# Antibody mutants against a nucleotidyl transferase domain protein

The target is a polymerase nucleotidyl transferase domain-containing protein from the TACK group: MLRKSSSSVKIYYPKHDLAEVVEELGKAMQTLSKELGIEKVTLFGSYAKNRYTVSSDIDILVVYDEKVCDEDKVYKAIRKRVKLSRLEPHLITKTEYSRVRGSRWIRTIEKEGIIIFNKT

The starting antibody Fv, with its heavy chain (HC) and light chain (LC) each numbered sequentially: VH: QVQLVQSGAEVKKPGASVKVSCKASGYTSPIYEIHWVRQAPGQGLEWMGRILFIFGITKYAPRLQDRVTMTRDTSTSTVYMELSSLRSEDTAVYYCARLPDFSQGYWGQGTTVTVSS VL: DVVMTQSPLSLPVTLGQPASISCKSSQSLVFNNEVQGLNWFQQRPGQSPRRLIYWGSKRDSGVPDRFSGSGSGTDFTLKISRVEAEDVGVYYCMQGLVTPPTFGQGTRLEIK

In silico complex, binder last:
């Protein structure tokens, strides 16, 4: 019996590898950031730790300026532009982000995460 | 396997407050957002708000924002929903849930809150 | 708020026959050409809700293939190709595109 002759031999891969995720998000943020007031985008969680599986979410923390855009518009624009399966955007305003900086969780995201976009 | 386990049923008088807990367990992926949804007897579902678990940052439904408070304890992976100034129309089953989610069954079992004189 | 309107609100169905539930939103739920911000939930008697369909048409894990979601923009449909006894319950559509997330009134499916 040929081991690849039946459809029963399935290799389960995440639909997107880390390099694809970083590249696609980076391209999208270059296009979207000015209009939406996006200040910083950080990939975190299992993708950023290179421990993702077929069931893993692609988690991003999106910091945006609430004086430029609102949460619903930022969310909709990201979903419209970024065609990554299992993308989970987590939105926080610039003001909210500044209030939680220095927390253990933000330090963890900064240590383990991959910065996709950062407004200079 | 993801589970959201809620605290037990409560009976309260009008004007009191109730605090419902929701503990997350069994995760292979972190839970970052928890939503609260309630259902009055024989009625549909009403979104109450959500908390960004890691940051403790909340967003509430406008019609409840004066009475609802959501908090969390990262050390026990637990979120809390507190509703104050209870009225008889607050009688409902209160659910915590991860929304949106890529897998089914990310709702807690529900907590019945009864407000009666 | 985005208003979600379901019809019918009560749906008696003969066992083994198809069922169809409509959901209309007061504004477009399009994310992109492949993704709609529309979900379908099932709530069996005495149980918490369970997601059946996400993104307008994707079946959640463990949901039987007799359930299908279709539609685009403002008009969406949940179909059950052959109703079984365990399908009794209330079905809700929900939009998650615009804050606050909102639910339809529910459709009570019963076996006649």
């Amino acid at each position: 019996m040929l081991r690849k002759s039946s459809s029963s031999v399935k290799i389960y891969y995440p639909k997107h590898d880390l390099a694809e995720v970083v590249e696609e998000l980076g391209k999208a943020m270059q296009t979207l950031s000015k209009e939406l007031g996006i200040e910083k985008v950080t990939l975190f969680g299992s993708y950023a730790k290179n421990r993702y599986t077929v069931s893993s979410d692609i988690d991003i923390l999106v910091v945006y300026d609430e004086k430029v855009c609102d949460e619903d518009k930022v969310y909709k624009a990201i979903r419209k532009r970024v065609k990554l399966s299992r993308l989970e955007p987590h939105l926080i305003t610039k003001t909210e982000y500044s209030r939680v900086r220095g927390s253990r969780w933000i330090r963890t995201i900064e240590k383990e995460g991959i910065i996709i976009f950062n407004k200079t | 396997q993801v589970q959201l386990v809620q605290s037990g049923a409560e009976v309260k008088k009008p004007g009191a407050s109730v605090k419902v807990s929701c503990k997350a367990s069994g995760y292979t992926s972190p839970i970052y957002e928890i939503h609260w949804v309630r259902q009055a007897p024989g009625q549909g579902l009403e979104w109450m708000g959500r908390i960004l678990f890691i940051f403790g940052i909340t967003k509430y439904a406008p019609r409840l924002q004066d009475r609802v408070t959501m908090t969390r304890d990262t050390s026990t992976s637990t979120v809390y929903m507190e509703l104050s100034s209870l009225r008889s129309e607050d009688t409902a089953v209160y659910y915590c849930a991860r929304l949106p989610d890529f897998s089914q069954g990310y709702w807690g079992q529900g907590t019945t809150v009864t407000v009666s004189s | 708020d985005v208003v979600m309107t379901q019809s019918p609100l009560s749906l008696p169905v003969t066992l083994g026959q198809p069922a169809s539930i409509s959901c209309k939103s007061s504004q477009s739920l399009v994310f992109n050409n492949e993704v709609q911000g529309l979900n379908w939930f099932q709530q069996r008697p005495g149980q918490s809700p369970r997601r059946l369909i996400y993104w307008g048409s994707k079946r959640d894990s463990g949901v039987p293939d007799r359930f299908s979601g279709s539609g685009s923009g403002t008009d969406f449909t949940l179909k059950i190709s052959r109703v079984e006894a365990e399908d009794v319950g209330v079905y809700y559509c929900m939009q998650g595109l615009v804050t606050p997330p909102t639910f339809g009134q529910g459709t009570r499916l019963e076996i006649k």

All structures and binding effects here are computed predictions, and none has been measured.

## 1. HC Phe55Met and LC Val98Ile

Do these mutations tighten or loosen the modelled complex?

Prediction: They loosen it, so the starting design remains the incumbent, or best so far. CDR-H2 loses an aromatic ring and CDR-L3 gains a little bulk. Neither design docks reliably, and the two effects cannot be separated.

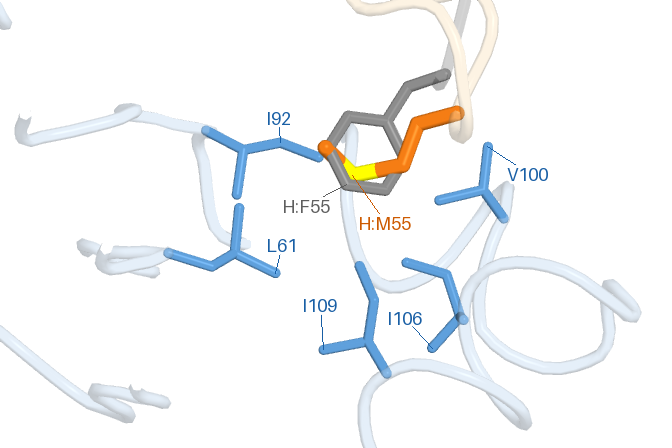
HC Phe55Met (old side chain gray, new orange) with target Leu61, Val100 and Ile106 (blue). Dashes in these pictures mark polar contacts in a single prediction; the text follows the consensus of the predictions, so the two can differ.

## 2. HC Phe55Trp

Does HC Phe55Trp make the antibody stick better in the model?

Prediction: No, binding worsens. Tryptophan keeps the position aromatic but enlarges it. With no dependable pose for either design, contacts cannot explain the loss.

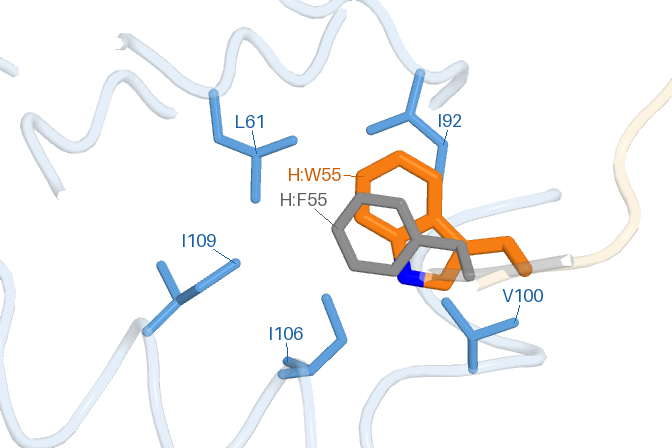
HC Phe55Trp with target Leu61, Val100 and Ile106.

## 3. LC Asn32Gln and LC Thr99Asn

If the antibody carried both mutations, would predicted binding strengthen?

Prediction: No, it would weaken. An amide side chain lengthens in CDR-L1, and an amide replaces a hydroxyl in CDR-L3. Both poses are uncertain, and neither mutation can be blamed alone.

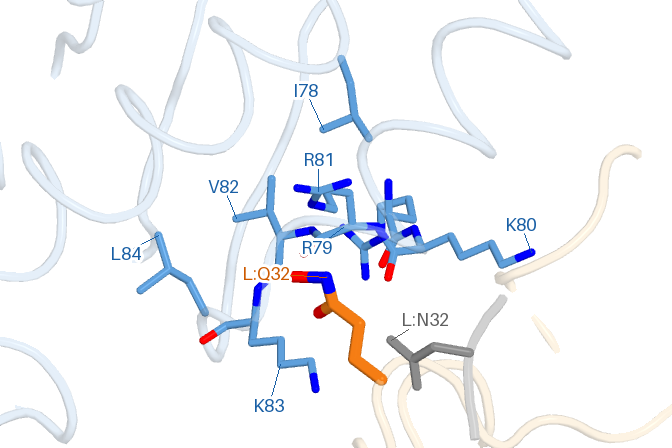
LC Asn32Gln with target Arg79, Lys80 and Lys83.

## 4. LC Thr99Lys

Would dropping LC Thr99Lys mean missing a better predicted binder?

Prediction: No, binding declines. A long, positive side chain replaces a small polar one, but without a reliable pose the cause stays open.

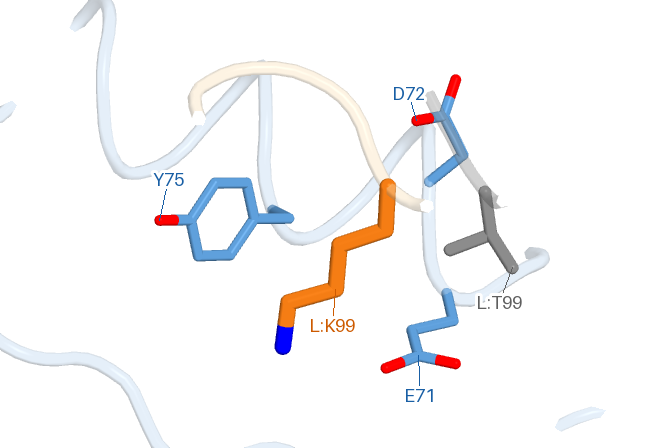
LC Thr99Lys with target Glu71, Asp72 and Tyr75.

## 5. HC Lys59Arg

If HC Lys59Arg were made, would modelled binding suffer?

Prediction: No, it would improve greatly, and this mutant becomes the incumbent. The previously uncertain complex now has a defined pose, in which HC Arg59 of CDR-H2 forms salt bridges with target Glu71 and Glu96. Both side chains are positive, so the advantage probably lies in arginine's broad guanidinium group, which can span both carboxylates.

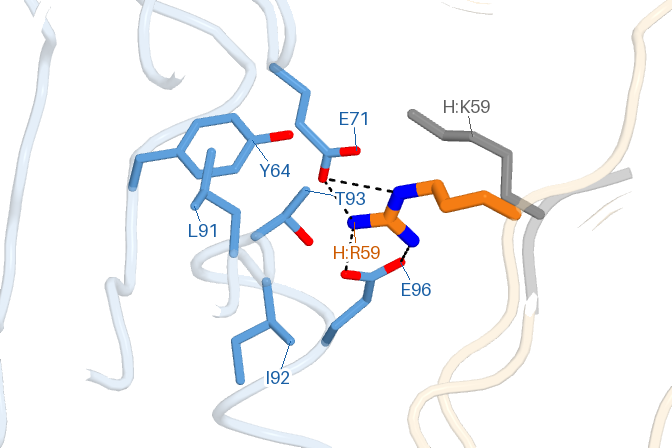
HC Lys59Arg with target Glu71 and Glu96.

## 6. HC Ser103Ile

Would HC Ser103Ile help or hurt the predicted interaction?

Prediction: It would hurt. The CDR-H3 serine hydrogen-bonds to target Asp57, whereas isoleucine only grazes target Ser55 and Arg86. A new backbone hydrogen bond between HC Phe102 and target Arg86 does not compensate. A branched hydrophobic residue may suit these polar surroundings poorly.

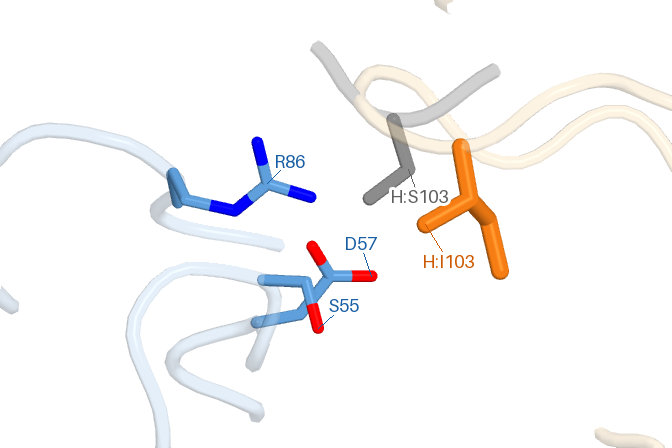
HC Ser103Ile with target Ser55, Asp57 and Arg86.

## 7. HC Tyr32Ile

Does HC Tyr32Ile tighten or loosen the modelled complex?

Prediction: Neither, so the incumbent stays. In CDR-H1, both residues rest against target Phe44, Asp59 and His90, suggesting that this packing needs neither tyrosine's ring nor its hydroxyl.

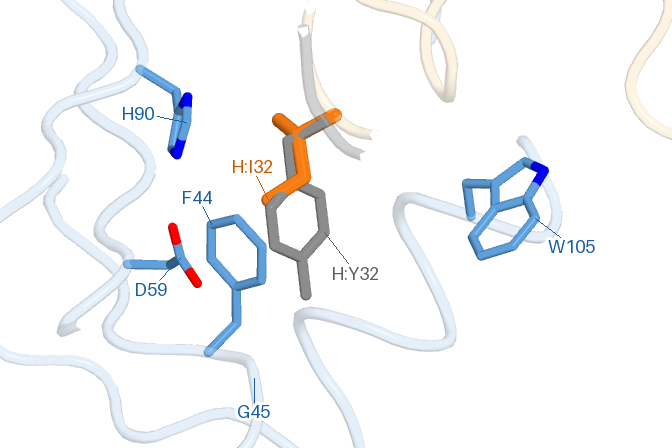
HC Tyr32Ile with target Phe44, Asp59 and His90.

## 8. HC Arg59Ser

Is HC Arg59Ser expected to make the antibody stick better?

Prediction: No, binding becomes far worse. Short, neutral serine cannot replace arginine's salt bridges to target Glu71 and Glu96, and the mutant has no reliable pose. Those bridges appear to anchor the complex.

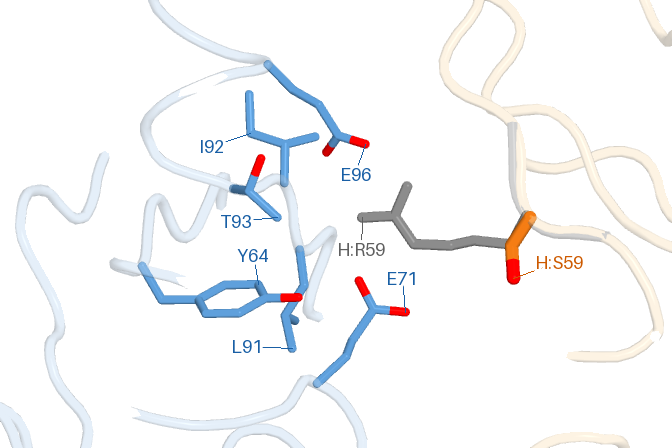
HC Arg59Ser, laid onto the incumbent's pose, with target Glu71 and Glu96.

## 9. HC Ile57Tyr

If the antibody carried HC Ile57Tyr, would computed binding get stronger?

Prediction: No, it would weaken sharply. The CDR-H2 isoleucine lies against target Ile92 and Glu96, while the mutant cannot be placed with confidence. The larger ring may crowd the site beside the HC Arg59 salt bridges.

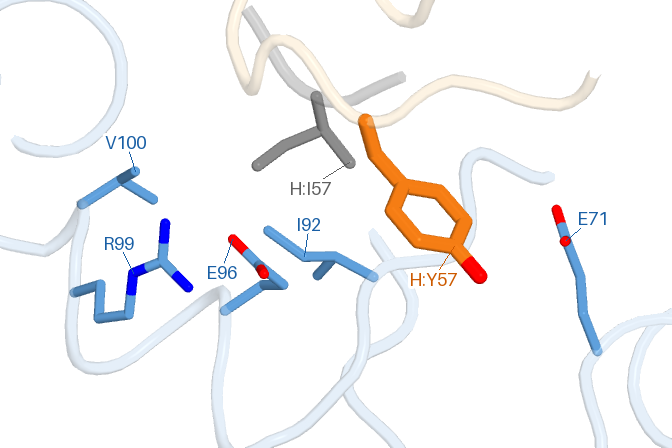
HC Ile57Tyr with target Ile92, Glu96 and Arg99.

## 10. HC Ile31Met and LC Asn33Glu

Would leaving out this pair mean missing a better predicted binder?

Prediction: Yes, it binds better, and both mutations join HC Lys59Arg in the incumbent. HC Ile31 has no lasting target contact, but methionine reaches from CDR-H1 to target Phe44 and His90. LC position 33 makes no steady contact before or after, and HC Phe55 loses its packing against target Leu61. Methionine's reach is a plausible reason for the gain, though neither mutation is tested alone.

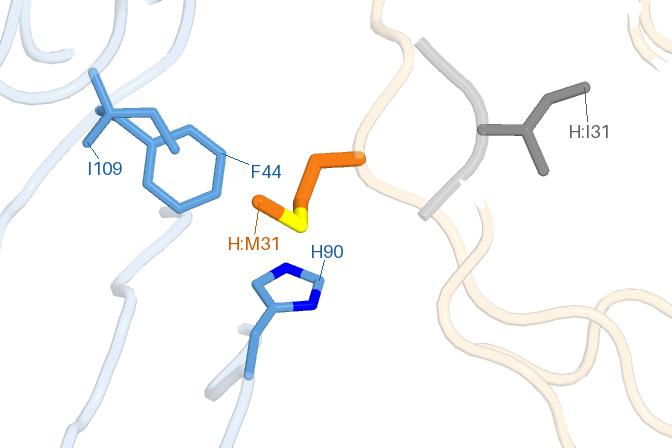
HC Ile31Met, with the earlier binder laid onto the mutant's pose, beside target Phe44, His90 and Ile109.

## 11. HC Arg59Lys

Would predicted binding suffer if HC Arg59Lys were made now?

Prediction: Yes, it would suffer. Lysine keeps the salt bridge to target Glu71 but loses the one to Glu96. Although HC Phe55 gains contact with target Ile92, engaging both glutamates seems to matter more.

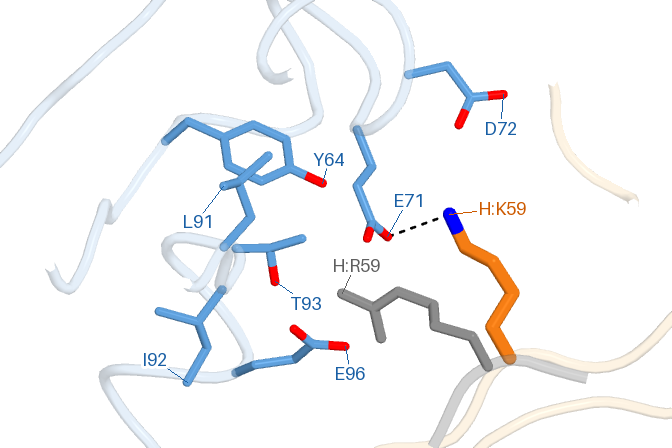
HC Arg59Lys with target Glu71, Ile92 and Glu96.

## 12. HC Ser103Arg

Would HC Ser103Arg help or hurt the modelled interaction?

Prediction: Neither, really, and serine stays. In this incumbent, serine only brushes target Asp57, Arg86 and Glu88, and arginine brushes the first two. HC Asp101 also stops packing against target Arg79. Given the earlier isoleucine result, polarity may matter more than size at this lightly engaged position.

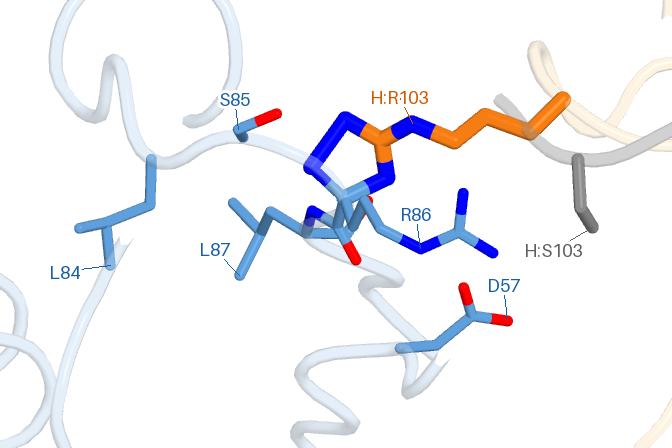
HC Ser103Arg with target Asp57 and Arg86.

## 13. HC Met31Leu

Does HC Met31Leu tighten or loosen the computed complex?

Prediction: Neither, so methionine is retained. Leucine covers the same target residues, Phe44 and His90, while HC Phe55 picks up target Leu61 and Ile109 without net benefit. Either hydrophobic side chain seems adequate here.

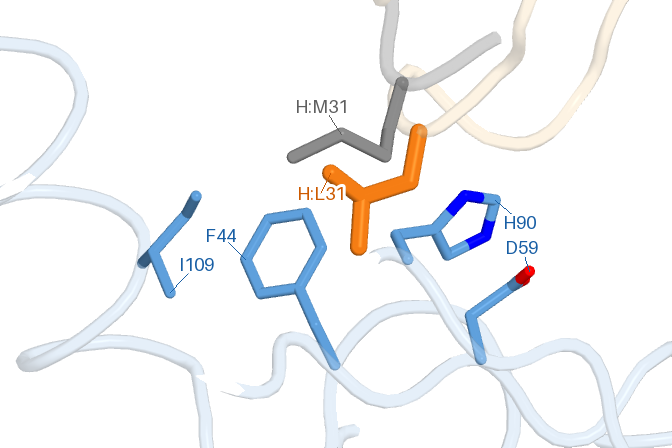
HC Met31Leu with target Phe44, His90 and Ile109.

## 14. HC Asp101Tyr and LC Val30Glu

Do these mutations make the antibody stick better in the model?

Prediction: No, binding stays roughly where it was, and neither is kept. In CDR-H3, tyrosine preserves aspartate's hydrogen bond to target Tyr75 and its packing against Glu88, and adds packing against Tyr75. It gives up the salt bridge and packing with target Arg79 and the backbone hydrogen bond to Glu88, but also removes a negative charge close to that glutamate. LC position 30 just skims target Lys76 either way, and HC Phe55 gains contact with target Trp105. The gains and losses may cancel.

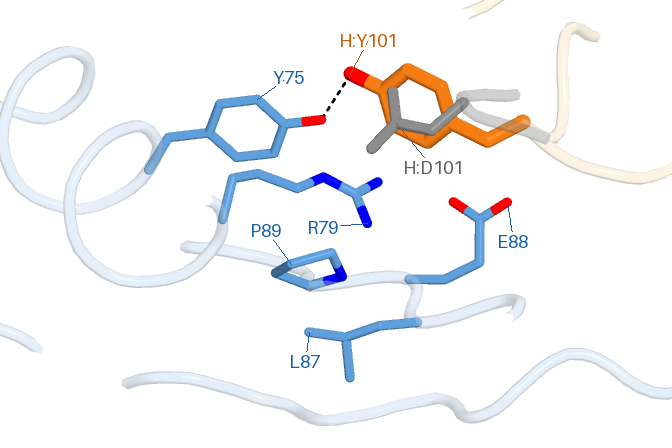
HC Asp101Tyr with target Tyr75, Arg79 and Glu88.

## 15. HC Met31Phe and HC Arg59Lys

If the antibody carried this pair, would predicted binding strengthen?

Prediction: No, it would weaken. Phenylalanine keeps contact with target Phe44 but trades His90 for Ile109, and lysine again bridges to target Glu71 alone. HC Arg59Lys is unfavorable by itself and could account for the decline, leaving phenylalanine's effect unclear.

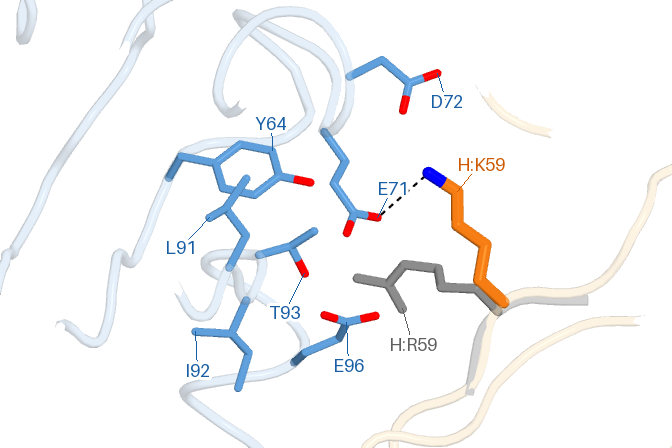
HC Arg59Lys with target Glu71 and Glu96.

## 16. HC Pro30Ala

Would dropping HC Pro30Ala mean missing a better predicted binder?

Prediction: No, binding declines. The CDR-H1 proline sits against target Trp105, whereas alanine makes no persistent contact. HC Phe55 gains contact with that tryptophan without making up the loss. Proline may contribute both packing and loop rigidity.

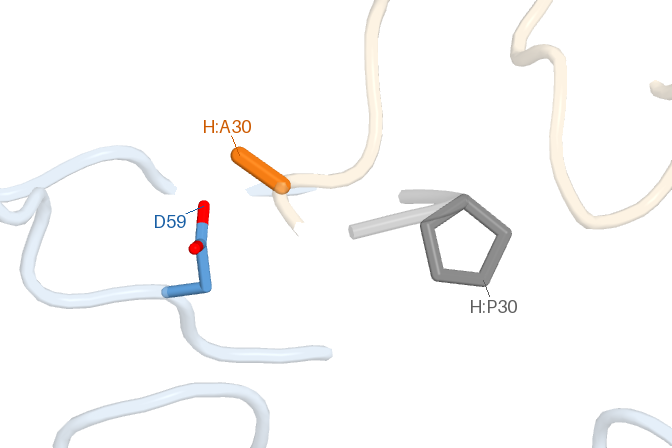
HC Pro30Ala, with the earlier binder laid onto the mutant's pose, beside target Asp59.

## 17. HC Ile54Phe

If HC Ile54Phe were made, would modelled binding suffer?

Prediction: No, it would hold steady, and the incumbent stays. Both CDR-H2 side chains lean on target Trp105, although HC Pro30 loses its own contact there in the mutant. The larger ring may offset that loss.

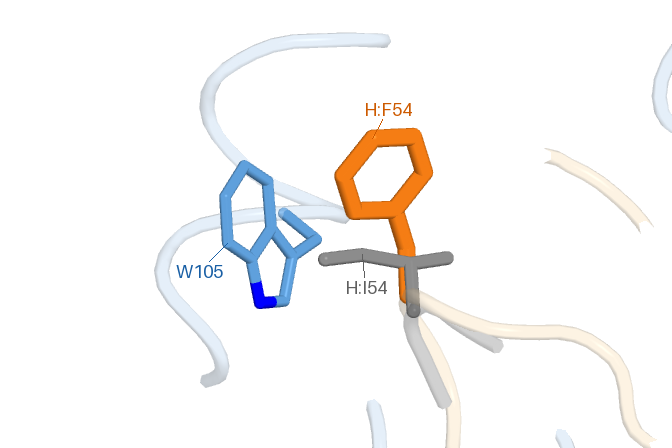
HC Ile54Phe with target Trp105.

## What this target wants from a binder

The best design overall carries HC Ile31Met, HC Lys59Arg and LC Asn33Glu, and is predicted to bind far better than the start: VH: QVQLVQSGAEVKKPGASVKVSCKASGYTSPMYEIHWVRQAPGQGLEWMGRILFIFGITRYAPRLQDRVTMTRDTSTSTVYMELSSLRSEDTAVYYCARLPDFSQGYWGQGTTVTVSS VL: DVVMTQSPLSLPVTLGQPASISCKSSQSLVFNEEVQGLNWFQQRPGQSPRRLIYWGSKRDSGVPDRFSGSGSGTDFTLKISRVEAEDVGVYYCMQGLVTPPTFGQGTRLEIK

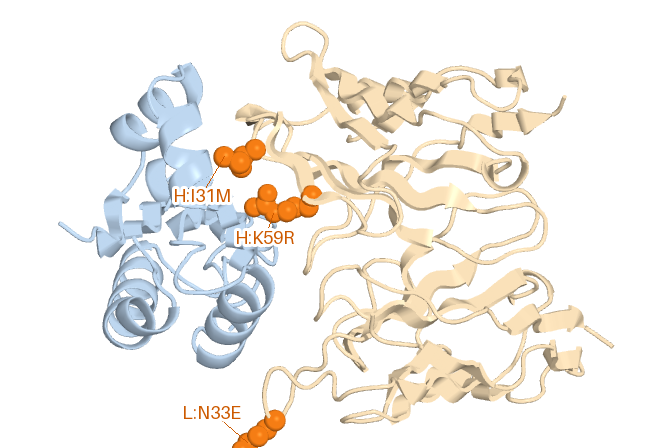
The final complex, with the target pale blue, the antibody pale orange and the side chains that differ from the start as orange spheres.

Above all, the predictions favor arginine at HC 59, spanning target Glu71 and Glu96, with HC Arg50 also pairing with Glu71. They favor hydrophobic packing alongside it: HC Ile57 on target Ile92 and Glu96, HC Phe55 on target Val100 and Ile106, and HC Pro30 and Ile54 on target Trp105. Phenylalanine serves about as well at HC 54, and either methionine or leucine at HC 31 covers target Phe44 and His90.

In CDR-H3, HC Asp101 engages target Tyr75, Arg79 and Glu88, while HC Phe102 meets target Arg86 and Glu88. LC Phe31, Trp55 and Leu97, none of them varied, cover the target helix bearing Tyr75, Lys76 and Arg79. LC Asn32 rests against target Lys83, and LC Thr99 hydrogen-bonds to target Asp72.

The predictions disfavor lysine or serine at HC 59, tyrosine at HC 57, alanine at HC 30 and isoleucine at HC 103, where polar residues fare better. Tryptophan at HC 55 and lysine at LC 99 also look unfavorable, though both are tested only in designs whose pose is uncertain.